Designing a nanobody against SitA

How can a binder grip a surface that mixes greasy side chains, charges and exposed backbone? Covering nonpolar groups is favorable, but each polar group buried along with them needs a partner to replace its water. This was the problem posed by a site made of loops and helix on SitA, a periplasmic iron/manganese-binding protein from Enterobacterales. All structures and binding effects described here were computed, and none was measured.

Target sequence: MPILIKPRLPKPLPPLRKQIAELPENQRWMVTSEGAFSYLARDLGLKELYLWPINADQQGTPQQVRKVVDMVKKNHIPAVFSESTISDKPARQVARETGAHYGGVLYVDSLSTENGPVPTYIDLLKVTTSTLVQGIKAGKREK

Starting nanobody: EVQLVESGGGLVQAGGSLRLSCVASGITIEYHLLAWYRQPPGNERDWVATILEDRIRYADSVKGRFTVSRDNAKNTLYLQMNSLEPEDTATYYCWDMNLHIWGQGTLVTVSS

Backbone model:
Amino acid sequence: MPILIKPRLPKPLPPLRKQIAELPENQRWMVTSEGAFSYLARDLGLKELYLWPINADQQGTPQQVRKVVDMVKKNHIPAVFSESTISDKPARQVARETGAHYGGVLYVDSLSTENGPVPTYIDLLKVTTSTLVQGIKAGKREK
Amino acid sequence: EVQLVESGGGLVQAGGSLRLSCVASGITIEYHLLAWYRQPPGNERDWVATILEDRIRYADSVKGRFTVSRDNAKNTLYLQMNSLEPEDTATYYCWDMNLHIWGQGTLVTVSS
Repeated sequence: MPILIKPRLPKPLPPLRKQIAELPENQRWMVTSEGAFSYLARDLGLKELYLWPINADQQGTPQQVRKVVDMVKKNHIPAVFSESTISDKPARQVARETGAHYGGVLYVDSLSTENGPVPTYIDLLKVTTSTLVQGIKAGKREK
Repeated sequence: EVQLVESGGGLVQAGGSLRLSCVASGITIEYHLLAWYRQPPGNERDWVATILEDRIRYADSVKGRFTVSRDNAKNTLYLQMNSLEPEDTATYYCWDMNLHIWGQGTLVTVSS
């Protein structure tokens, strides 16, 4: 069983939250397949939408996909994202069915060693925020 | 189509220099985490360097010899390689972490 531990984010959060806050409020969505990012979404100031919650018995059902597709269309959500630990196919399906931009990969538990690109949790948060902001901006430009 | 294309590889004598380029198309790379990796013949890919905005980090084996830069107007990442050694022989790849995409690589051969 995965253990969901979600402590408060480290002190560098205010600059990252500021990047999100510079987006129009109606565009501040974090759309993923699995609901593993609730604390991050809250702390960055993003509205959360996902296909299935953490530890769901069923994942990627037609009903789950339909609900998210309808919400993405209703709210004119500009971008959707996939996670590094599960298939990107459900997120790409939502993007195809809605016309939303596929904004990239959100990494879960993907710290590198000191001889790699993301040796600290702060580095990972910076990449994650960049993916969210740039994906949302790209989704708006396509329309 | 989103693509990364490396170029600038070739044969060079030990002690020489090369400059590699990675041209991105279909995306704007300015705010992405970009990295150089290399794969020596018969070995796994090794991290070489990373750039995220104005922060650049290098693997210990290349510090002081290699320099990363980015030209946002050309949407291009560079790797300047100086004081090359035979151990630097590898196929060099660029990688965009935000989208998890790789280029096809450019071969660098350093002869004794």

Residues are numbered sequentially along each chain, without an antibody numbering scheme. Every mutation was in the binder, and each design was built from and compared with the best design so far.

Design 1. T28I strengthened the modelled interaction. In CDR1, threonine had made no steady contact, whereas isoleucine just brushed target R141. So marginal a contact hardly explained the gain, but the mutation was carried forward.

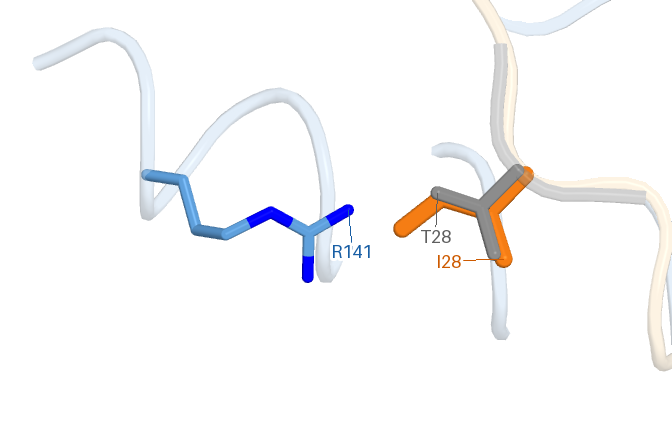
T28I beside target R141, with the old side chain gray, the new one orange and target residues blue, as in every close-up. Here and below, any dashes link polar atoms that lie close in one sampled model; the description keeps to bonds found in a majority of the models.

Design 2. L33K+L52I+N98D was expected to be a much weaker binder. Binder L33 had rested on target V127 and L52 on K126, while N98 in CDR3 had hydrogen-bonded to S130 and T131. The variant could not be placed reliably. Burying new charges at 33 and 98 may have been costly, though no mutation was tested alone.

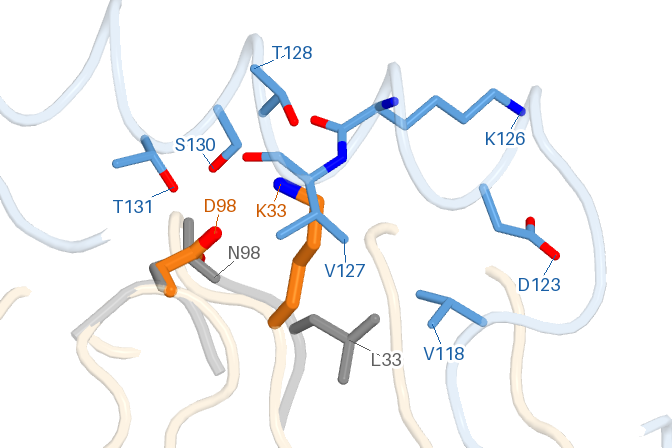
N98D and L33K near target V127, S130 and T131, overlaid on the earlier pose.

Design 3. With Y31H+L33T, the modelled interaction got stronger. Both smaller CDR1 residues kept their packing partners, H31 on target Q134 and T33 on V127, although the backbone hydrogen bond from position 31 to S130 disappeared. In CDR2, L52 gained contact with target D123 and V127, and E53 formed a salt bridge with K126. Trimming CDR1 perhaps let the neighboring loop settle closer. Both mutations were kept.

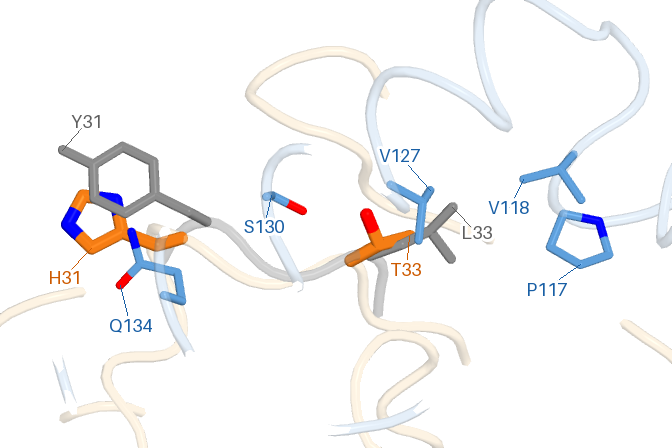
Y31H and L33T with target V127, S130 and Q134.

Design 4. T50N+L99M+H100N was expected to be a stronger binder. Binder N50 still lay against target P117, and N100 against V105. Where L99 had only grazed the target, the flexible methionine packed along Y102, G103 and G104, whose glycines leave the backbone accessible. Binder H32 also reached Q134, while W47 and W95 lost packing on P117 and N98 lost a hydrogen bond to the V127 backbone. Methionine was a plausible contributor, but the credit belonged to the set, which became the best design so far.

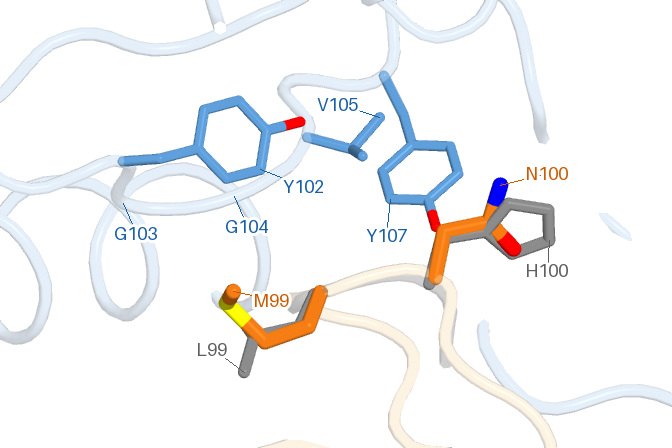
L99M and H100N beside target Y102, G103, G104 and V105.

Design 5. N98Y made the modelled interaction far weaker. Asparagine had paired its backbone with that of target V105 and hydrogen-bonded to S130 and T131. With tyrosine, no dependable binding pose emerged, suggesting that a large ring could not fit where the small amide had.

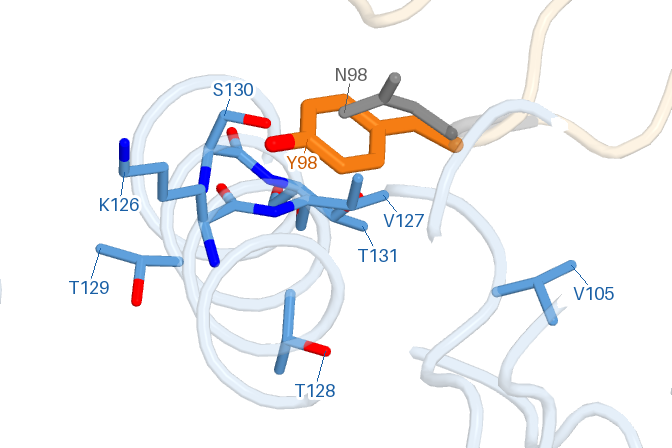
N98Y near target V105, S130 and T131, overlaid on the earlier pose.

Design 6. For R57Y+M97E, a much weaker binder was expected. R57 in CDR2 had hydrogen-bonded to the backbone of target E114 and G116 and leaned on P119. M97 in CDR3 had nestled among Y107, P117, V118 and V127. The new complex was too uncertain to interpret, but losing arginine's donors and putting a carboxylate among nonpolar groups could each have hurt.

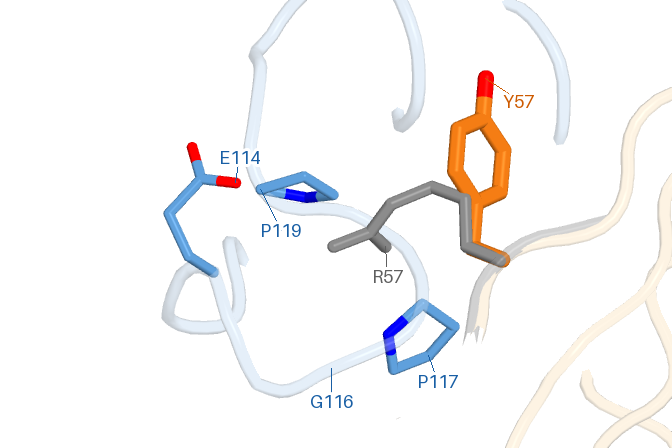
R57Y near target E114, G116 and P119, overlaid on the earlier pose.

Design 7. H31S weakened the modelled interaction. Serine still touched target Q134 and even restored the backbone hydrogen bond to S130. Histidine's ring may have covered Q134 better, though the contacts left the cause unclear.

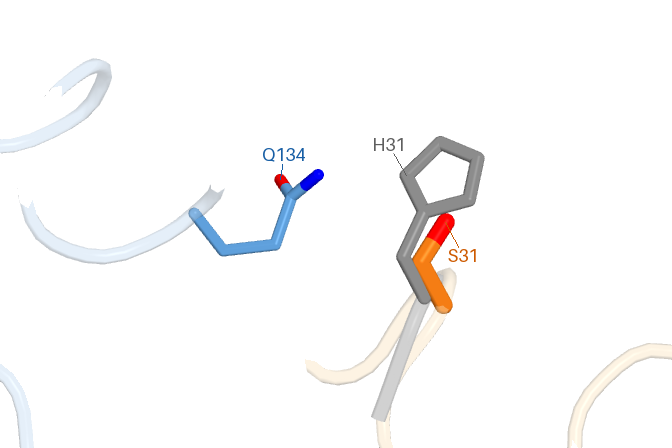
H31S next to target Q134.

Design 8. R57G was expected to be a weaker binder. Glycine lost arginine's hold on target E114, G116 and P119, and the salt bridge from binder E53 to K126 vanished too. New contacts from binder H31 to S130, and from W47 and N50 to P117, apparently did not compensate.

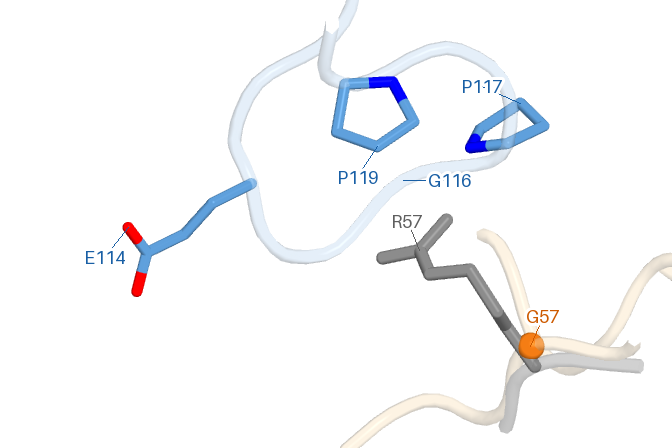
R57G with target E114, G116 and P119.

Design 9. The modelled interaction got weaker with N50R. Arginine kept the packing on target P117, adding a hydrogen bond to its backbone and a salt bridge with D123. However, binder E53 let go of K126, and N98 lost its hydrogen bond to T131. The long side chain seemed to gain local contacts by disturbing established ones.

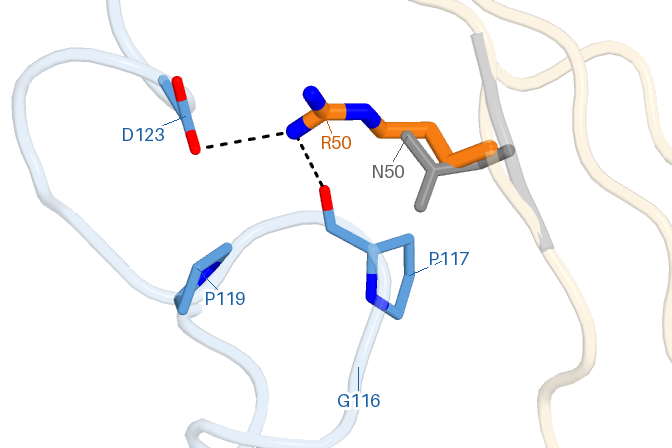
N50R beside target P117 and D123.

Design 10. R57I also gave a weaker modelled interaction. Isoleucine retained the packing on target P119, but its side chain could not hydrogen-bond to E114 or G116, and binder E53 again lost its salt bridge. Together with the glycine result, this suggested that position 57 needed arginine's reach and donors as well as bulk.

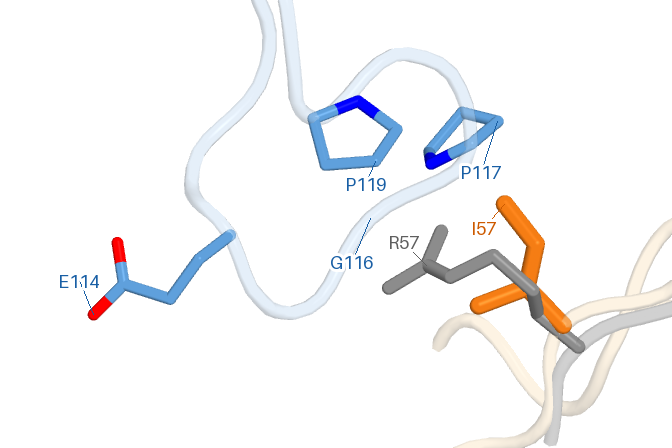
R57I with target E114, G116 and P119.

Design 11. N98Q was expected to be a far weaker binder. Glutamine kept the hydrogen bonds to target V105 and S130 but merely packed against T131 and V127, while binder H32 left Q134. One extra methylene probably misplaced the amide. Like tyrosine, glutamine appeared too long for this spot.

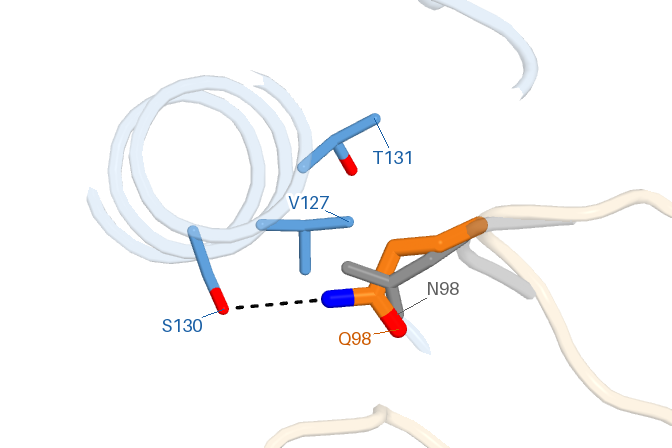
N98Q among target V127, S130 and T131.

Design 12. M97K+M99N+N100G sharply weakened the modelled interaction, and no reliable pose was found. The mutations put a charge into the nonpolar contact around target V118 and V127, shortened the side chain covering Y102 to G104, and removed the one against V105. Their separate costs could not be resolved.

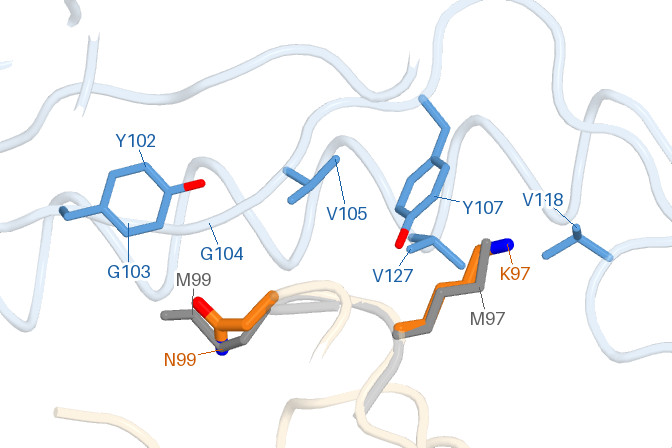
M97K and M99N near target Y102, Y107, V118 and V127, overlaid on the earlier pose.

Design 13. With E53D+R57D, the modelled interaction became much weaker. Aspartate at 53 kept the charge but no longer reached target K126. Aspartate at 57, unable to donate to backbone carbonyls, touched Y121 in place of E114, G116 and P119. Binder L52 also came away from V127, so CDR2 loosened at several points.

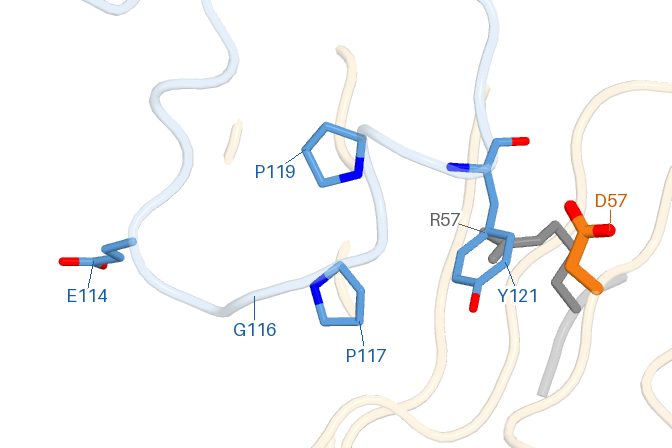
R57D with target E114, G116, P119 and Y121.

Design 14. E53F+N100Y was expected to be a much weaker binder. Phenylalanine lay against target K126 and S130 but could not form the salt bridge, and tyrosine touched Y107 as well as V105. Binder H32 lost Q134. The added aromatic packing seemed a poor trade, although either mutation could have been responsible.

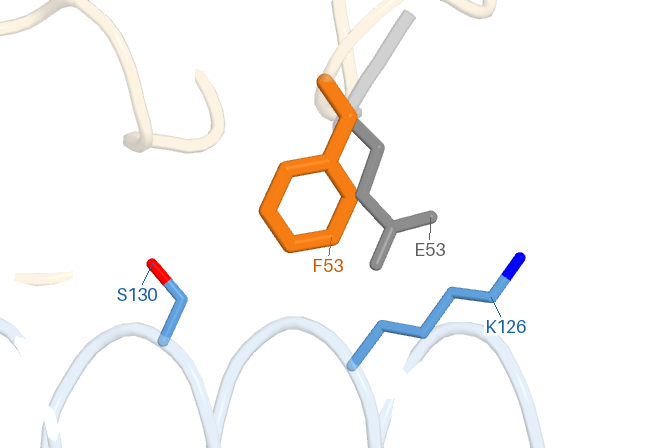
E53F beside target K126 and S130.

Design 15. A far weaker modelled interaction followed E53G+M97W. Glycine gave up target K126. Tryptophan kept methionine's partners and added S112, but binder N98 lost its hydrogen bond to S130 and H32 left Q134. The large ring may have displaced its neighbor, an effect inseparable here from the missing salt bridge.

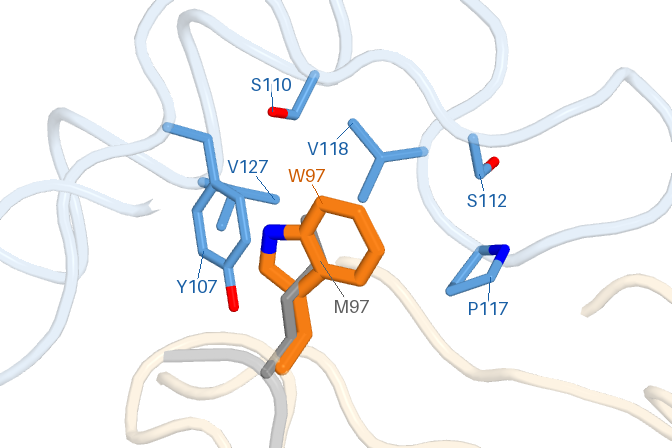
M97W among target Y107, S112, P117, V118 and V127.

Design 16. W95L+N100M was expected to be a much weaker binder, with no trustworthy pose. Binder W95 had only skimmed target Y107 and P117, and N100 had rested on V105. These modest contacts did not explain so large a loss. Tryptophan may have supported the shape of CDR3.

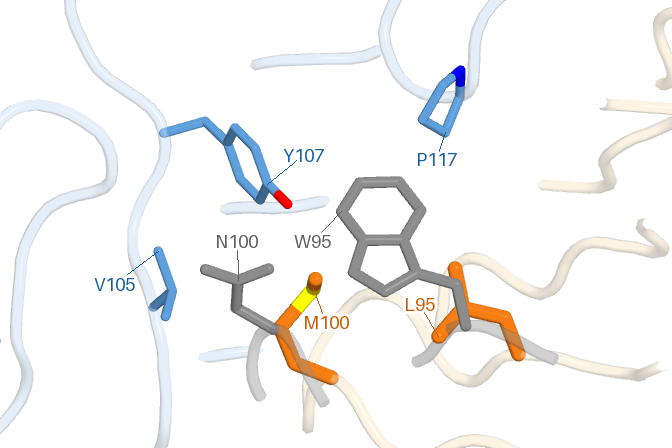
N100M and W95L near target V105, Y107 and P117.

The best design overall was design 4, carrying T28I+Y31H+L33T+T50N+L99M+H100N. Its interface was modelled with confidence, and it was expected to be a far stronger binder than the starting nanobody.

Final nanobody: EVQLVESGGGLVQAGGSLRLSCVASGIIIEHHTLAWYRQPPGNERDWVANILEDRIRYADSVKGRFTVSRDNAKNTLYLQMNSLEPEDTATYYCWDMNMNIWGQGTLVTVSS

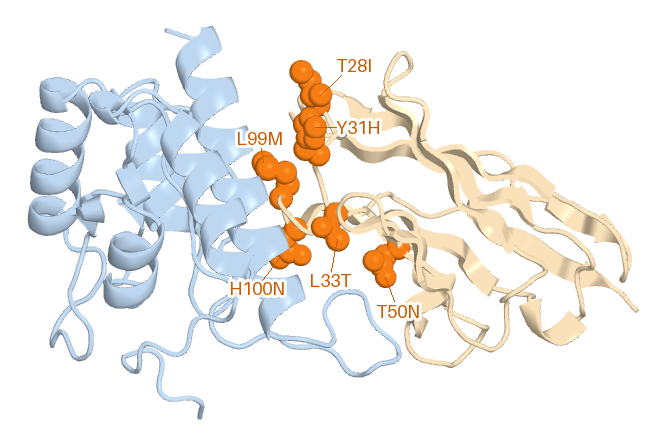
The whole final complex, with the target pale blue, the binder pale orange and side chains changed from the start as orange spheres.

The predictions favored a CDR3 with asparagine at 98, sized to hydrogen-bond to target S130 and T131, between two flexible nonpolar residues: M97 against Y107, P117, V118 and V127, and M99 along Y102 to G104. In CDR2, they favored arginine at 57 for the backbone of target E114 and G116, and glutamate at 53 for K126. Histidine at 31 and compact polar residues at 33, 50 and 100 completed the preferred surface.

The predictions argued against longer side chains at 98, arginine at 50, serine at 31 and replacing R57. From combined mutations only, they also cautioned against charges at 33 or 97 and against losing E53 or W95. Extra contacts tended not to help when established hydrogen bonds or the salt bridge to target K126 were lost in exchange.